Designing a minibinder for a fungal CENP-V/GFA domain

A surface of strands and loops mixes greasy side chains with charges and polar backbone groups. A binder must cover the greasy parts while compensating the polar ones for the water they lose. Here that surface belongs to a CENP-V/GFA domain-containing protein from Dikarya.

The target, possibly one domain of that protein: MLAHNGGCLCGKIRYIYTGEPTTKVLCHCSDCRKISGSNYSVNFLIPEASFRVTVGTPKIFSKVADSGETINSYFCSHCGSMLWRESANCGPNKVVKAGTLDDSGKIISSAVFDAEVFTRSRIEWVLPIAGANQRVVE

The starting design, a helical minibinder of 66 residues: GLSEKELKAAWKDENFFKFMRENPDKFQRLYEEAKAKGLDPSQSSFEEMVAAYKKYRKEKGLPPLQ

Computed backbone of the complex, before any changes:
Amino acid sequence: MLAHNGGCLCGKIRYIYTGEPTTKVLCHCSDCRKISGSNYSVNFLIPEASFRVTVGTPKIFSKVADSGETINSYFCSHCGSMLWRESANCGPNKVVKAGTLDDSGKIISSAVFDAEVFTRSRIEWVLPIAGANQRVVE
Amino acid sequence: GLSEKELKAAWKDENFFKFMRENPDKFQRLYEEAKAKGLDPSQSSFEEMVAAYKKYRKEKGLPPLQ
Repeated sequence: MLAHNGGCLCGKIRYIYTGEPTTKVLCHCSDCRKISGSNYSVNFLIPEASFRVTVGTPKIFSKVADSGETINSYFCSHCGSMLWRESANCGPNKVVKAGTLDDSGKIISSAVFDAEVFTRSRIEWVLPIAGANQRVVE
Repeated sequence: GLSEKELKAAWKDENFFKFMRENPDKFQRLYEEAKAKGLDPSQSSFEEMVAAYKKYRKEKGLPPLQ
């Protein structure tokens, strides 16, 4: 079984997952900009059965989205790193922030992204990823 | 080494993850050692931790991983 590690900046929270993400996606919505502090979030959807926390305990921030769905954000309370999010709409998946993976530069550079979502909110100077499914909303 | 069956058994065993959480320095050391050897550090450290857990279970008289 293929294993991948990640964690927060300070090392107090670490996780592991096995296998491949079910989906790799960029999200351009405003919540993702706030969560990431960037133009968009970069996400690997990992089945929860394939995901484990190996060090520490993340803090949880919960927000009720406009859809009425609760979205839970898991982060390090010491250094602030946003690690993953989850919601009923994502099924039994952890929405892992790919930048928190070990060796994330190499992993993200070689990734094939399946989709970009909320593209109506894409920052004007950010170009679409060729070949990714472009969805105006979810 | 370890069989795919043993790796999967450890993944399903909550006591294995307790063992990992109780031994964070060992996990970090195995990670860094694998990286220094040019191995896949995530894969190698996971496998080495399962091997360490297997040895621990034998020393405690527990059944083999299944």

Every structure and every effect on binding described here is predicted by computation, not measured. Each design makes changes to the best binder so far, called the baseline.

Problem: The starting binder has no reliable placement on the target, so its contacts are unknown. What comes of leucine in place of Gln43 and asparagine in place of Ser45, both in helix 4?

Solution: The pair is predicted to be damaging and is dropped. Placement remains uncertain, leaving no contacts to explain why.

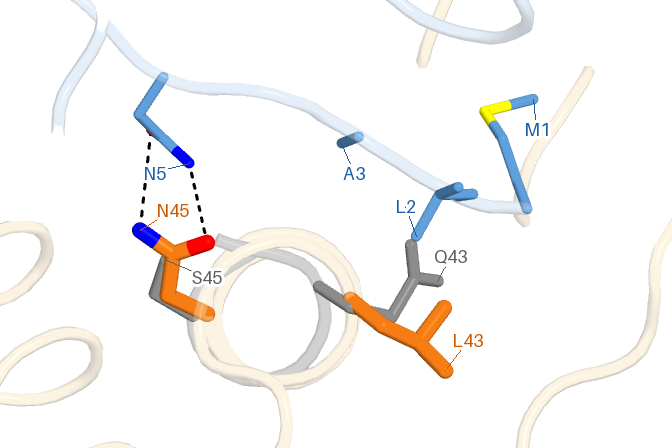
Leucine in place of Gln43 and asparagine in place of Ser45, with old side chains gray, new ones orange, and target Met1, Leu2, Ala3 and Asn5 blue. Throughout, dashed lines are the polar contacts of just the one model drawn; the discussion ignores those that don't recur across predictions.

Problem: How does the smaller aromatic tyrosine fare in place of Trp11, in helix 1?

Solution: This change is also predicted to be damaging. Without a trustworthy complex, the cause stays open.

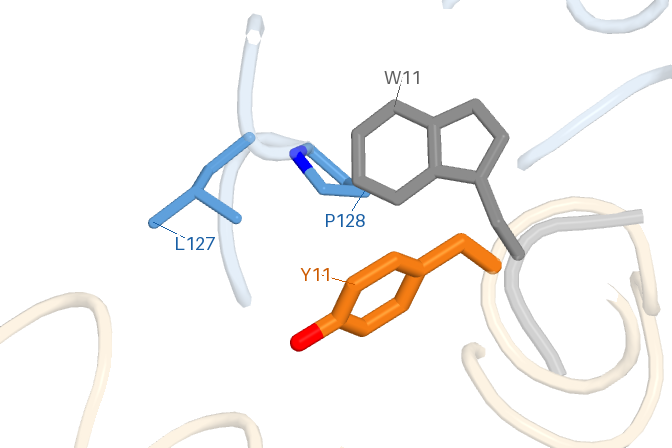
Tyrosine in place of Trp11 near target Leu127 and Pro128, with the old binder overlaid on the new pose.

Problem: What about tyrosine in place of Gln43, a ring for a flexible amide?

Solution: It is predicted to be damaging, again with no dependable contacts to interpret. The starting design remains the baseline.

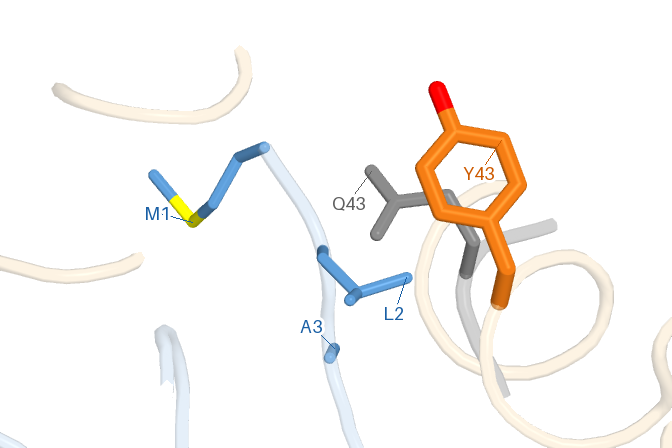
Tyrosine in place of Gln43, with target Met1, Leu2 and Ala3.

Problem: What follows from aspartate in place of both Glu4, in helix 1, and Ser42, in helix 4?

Solution: Shortening one acid and adding another is predicted to be damaging. The binder's position is still unresolved, and so is the reason.

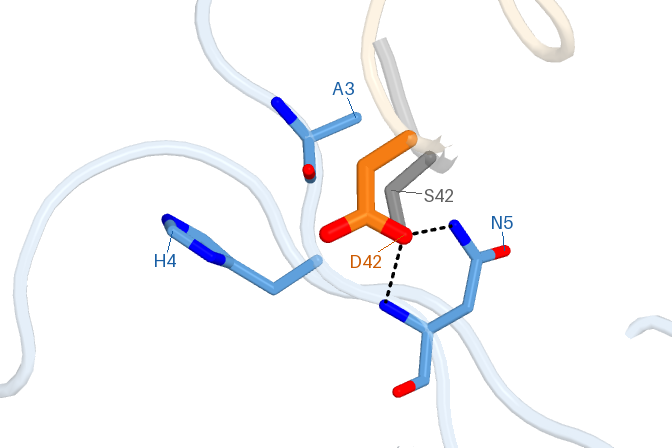
Aspartate in place of Ser42, with target Ala3, His4 and Asn5.

Problem: Phe17, in helix 2, likewise has no known partners. What does tryptophan do in its place?

Solution: The change is predicted to be advantageous and enters the baseline. The binder now adopts a credible position, with Trp17 against the target's strand residues Ile16 and Arg52. The broader ring probably covers more of the isoleucine and of the arginine's hydrocarbon stem.

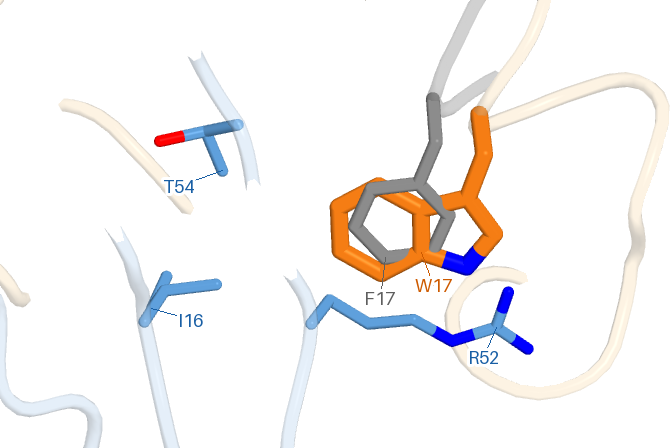
Tryptophan in place of Phe17, with target Ile16, Arg52 and Thr54.

Problem: Phe27, in helix 3, now rests on target Thr54. What is the effect of histidine in place of Phe27?

Solution: It is predicted to be strongly advantageous and is kept. His27 only grazes target Asn5, but binder Trp17 gains contact with target Thr54. A smaller, more polar residue at 27 may let the tryptophan settle better, so the benefit could lie away from the change itself.

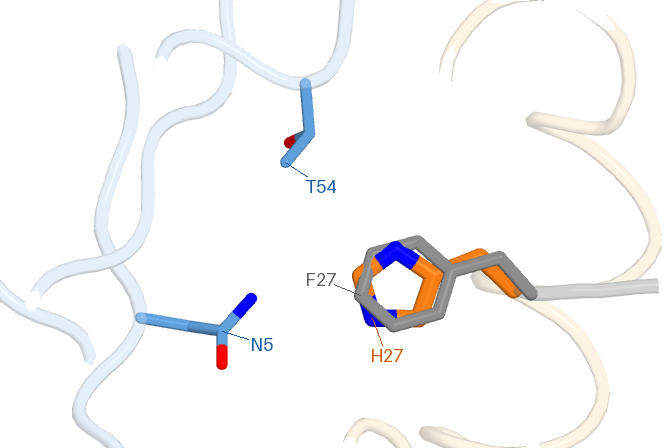
Histidine in place of Phe27, with target Asn5 and Thr54.

Problem: Leu7, in helix 1, touches target Met1. Binder Gln43 hydrogen-bonds to the backbone of target Met1 and Ala3 and lies against Leu2 between them. What happens with tyrosine in place of both Leu7 and Gln43?

Solution: Together they are predicted to be severely damaging, and the binder loses its defined position. Tyrosine probably cannot reproduce the amide's backbone bonds, though extra bulk at 7 may also contribute.

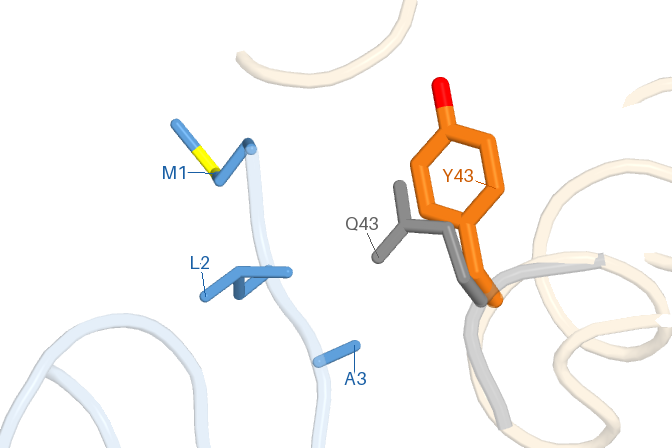
Tyrosine in place of Gln43, beside target Met1, Leu2 and Ala3.

Problem: Binder Ser42 sits against target His4 and Asn5, hydrogen-bonding to the latter's backbone and side chain. How does arginine fare in its place?

Solution: Arginine is predicted to be highly damaging, leaving no convincing complex. A spot that suits little serine probably lacks room for a long, charged side chain.

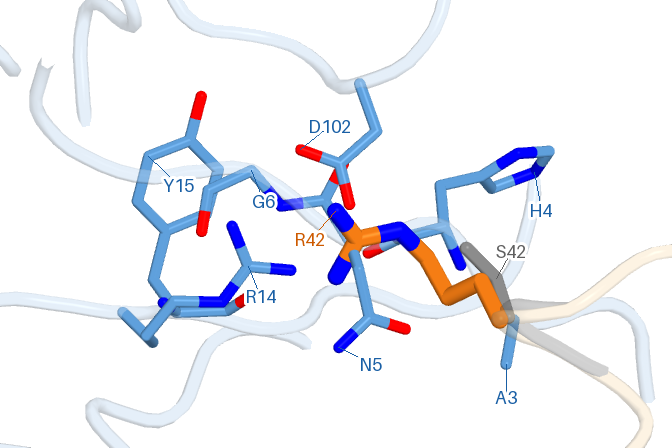
Arginine in place of Ser42, overlaid on the earlier pose, with target residues including His4, Asn5, Arg14 and Asp102.

Problem: Binder Glu4 touches target Met1 and hydrogen-bonds to its backbone, while Trp17 covers target Ile16, Arg52 and Thr54. What results from isoleucine in place of Glu4 and aspartate in place of Trp17?

Solution: The combination is predicted to be very damaging, and placement becomes unreliable. Aspartate offers little nonpolar surface, and isoleucine's side chain cannot hydrogen-bond. Either loss could be responsible.

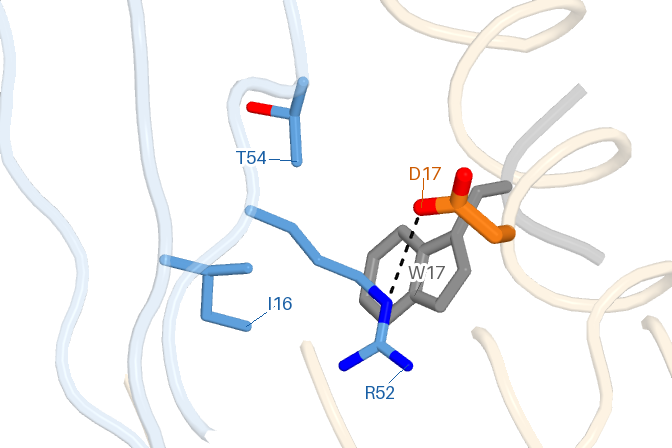
Aspartate in place of Trp17, with target Ile16, Arg52 and Thr54.

Problem: Consider phenylalanine in place of Trp17, over that same patch, with lysine in place of Ala51, a helix 4 residue without lasting target contact. How does this design compare?

Solution: It is predicted to be strongly damaging. Phe17 reaches only target Arg52, and Lys51 finds no stable partner. Lost coverage is the likely cause, in keeping with tryptophan's earlier gain, although the lysine cannot be ruled out.

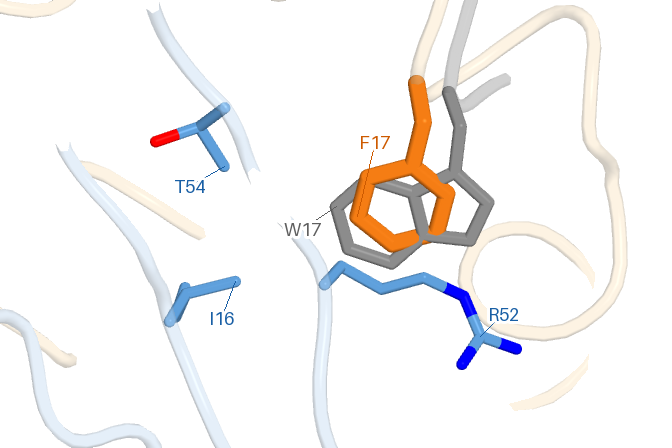
Phenylalanine in place of Trp17, with target Ile16, Arg52 and Thr54.

Problem: Phe46, in helix 4, lies against target Met1, Ala3 and Ile16. What does isoleucine, also hydrophobic, do in its place?

Solution: This change is predicted to be severely damaging, and the binder no longer docks in a dependable way. A short, branched chain presumably cannot span the patch as the flat ring does.

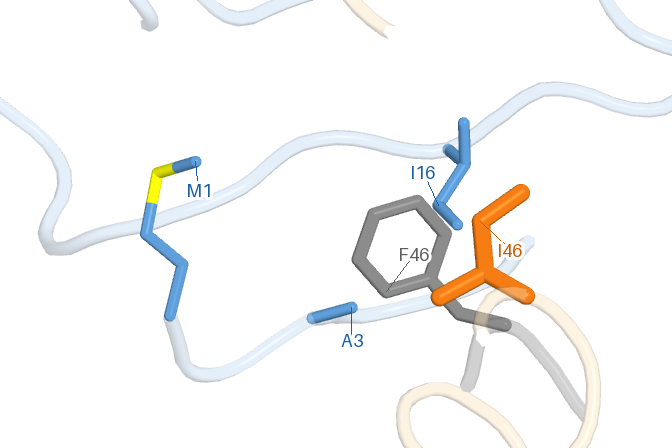
Isoleucine in place of Phe46, with target Met1, Ala3 and Ile16.

Problem: In helix 3, His27 brushes target Asn5, while Tyr31 touches target Asn5 and Asp102 and hydrogen-bonds to the latter. What comes of glutamine in place of His27 and arginine in place of Tyr31?

Solution: The pair is predicted to be highly advantageous, and both join the baseline. Gln27 hydrogen-bonds to the backbone and side chain of target Thr54, and Arg31 lies against target Arg14 despite their like charges. Binder Pro24 gains contact with target Val55, while Trp11 loses a backbone hydrogen bond with target Arg52 and Ser42 its bond to the side chain of target Asn5. A better seat for helix 3 may outweigh those losses, but neither change can be credited alone.

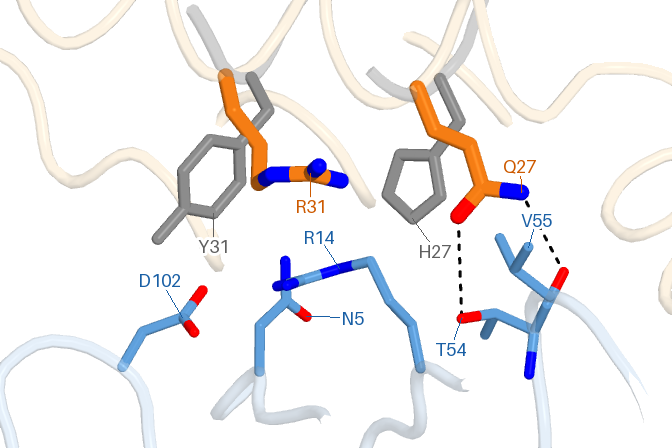
Glutamine in place of His27 and arginine in place of Tyr31, with target Asn5, Arg14, Thr54, Val55 and Asp102.

Problem: Lys8, in helix 1, touches target Met1, whereas Ser44, in helix 4, has no regular target partner. What about glutamate in place of Lys8 and tyrosine in place of Ser44?

Solution: These changes are predicted to be tolerated, with no clear gain, so the baseline stands. Glu8 still touches target Met1, and Tyr44 adds no lasting contact, which may be why little shifts.

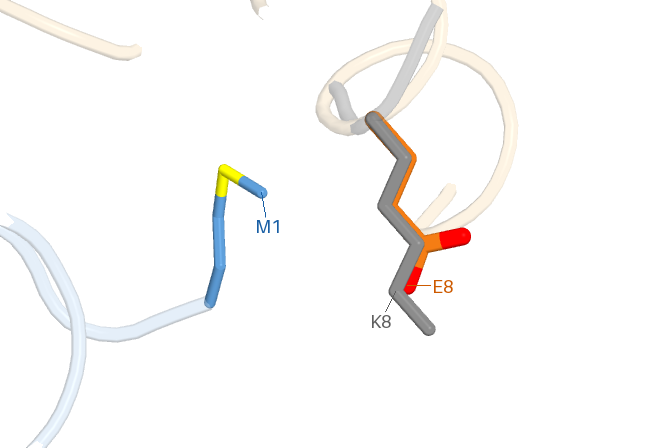
Glutamate in place of Lys8, with target Met1.

Problem: What if glutamate in place of Lys8 comes with glutamate in place of Asp25, a helix 3 residue that makes no consistent target contact?

Solution: This pairing is predicted to be tolerated too, and is not adopted. Glu8 meets target Met1 and Glu25 stays unengaged. Binder Leu7 loses touch with that methionine, apparently at little cost.

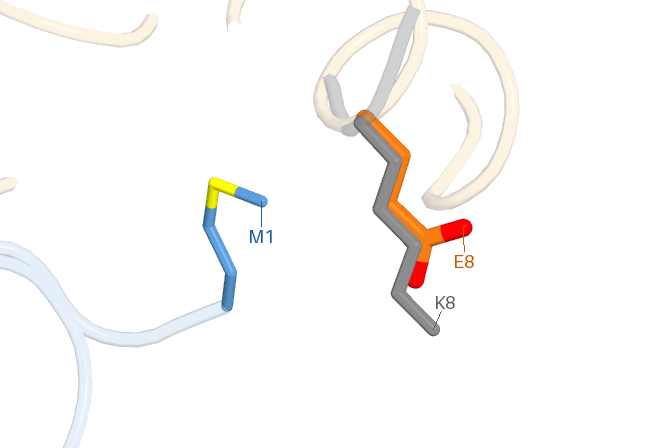
Glutamate in place of Lys8, beside target Met1.

Problem: What does glutamate in place of Lys8, next to target Met1, do alone?

Solution: The charge reversal is predicted to be neutral, and the baseline keeps lysine. The contact persists, probably because either side chain can offer methionine a hydrocarbon stem.

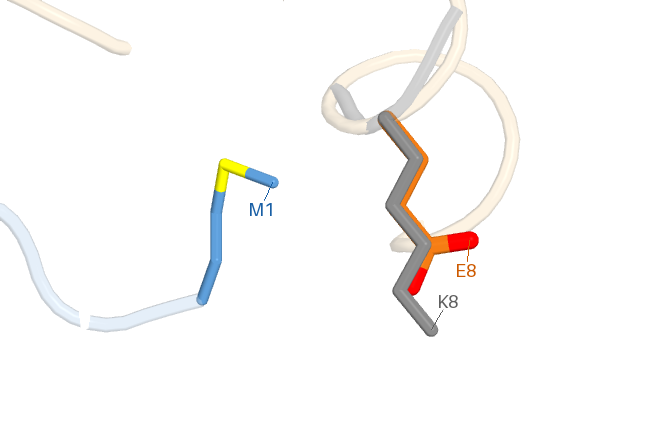
Target Met1 with glutamate in place of binder Lys8.

Problem: Lys55, in helix 4, has no persistent contact with the target. How does alanine fare in its place?

Solution: Alanine is predicted to be tolerated but is not carried forward. It too leaves the target alone, suggesting that this position contributes little to the interface.

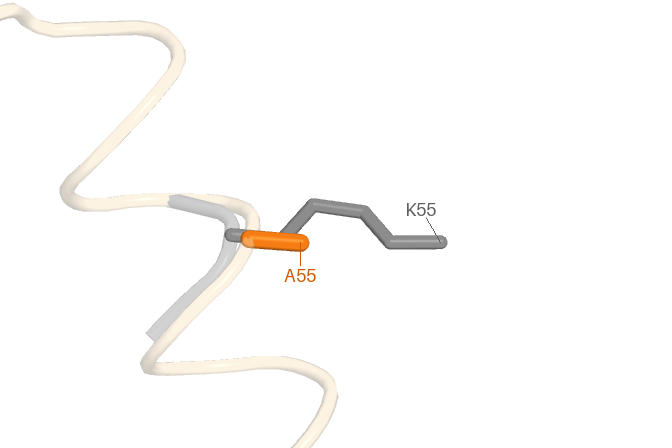
Alanine in place of Lys55, with no target residue near enough to draw.

The best design has tryptophan in place of Phe17, glutamine in place of Phe27 and arginine in place of Tyr31. Together these are predicted to be strongly advantageous over the start, and the interface is modelled with confidence.

Its sequence: GLSEKELKAAWKDENFWKFMRENPDKQQRLREEAKAKGLDPSQSSFEEMVAAYKKYRKEKGLPPLQ

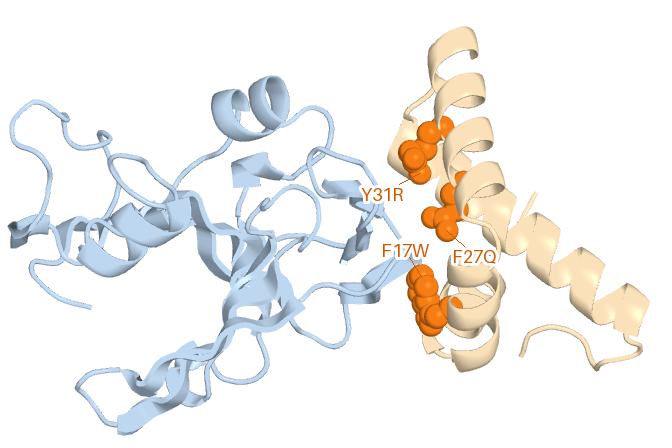
The whole final complex, with the target pale blue, the binder pale orange and the side chains that differ from the start as orange spheres.

The predictions favor broad aromatic side chains around target Ile16. Binder Trp17 extends from there to target Arg52 and Thr54, and Phe46 to target Met1 and Ala3. Binder Trp11 covers target Met1, Ile16 through Thr18, and Ser50 through Arg52, and hydrogen-bonds to the backbone of target Ala49.

Around this core, they favor neutral polar residues that bond to the target's backbone: a small serine at binder position 42 for target Asn5, glutamine at 43 for target Met1 and Ala3, and glutamine at 27 for target Thr54, tested only alongside Arg31. Binder Glu4, Leu7 and Lys8 surround target Met1, though position 8 accepts either charge, and positions 25, 44 and 55 appear permissive. The predictions argue against smaller side chains at 11, 17 and 46, phenylalanine at 27, bulk or charge at 42, and giving up the amide at 43.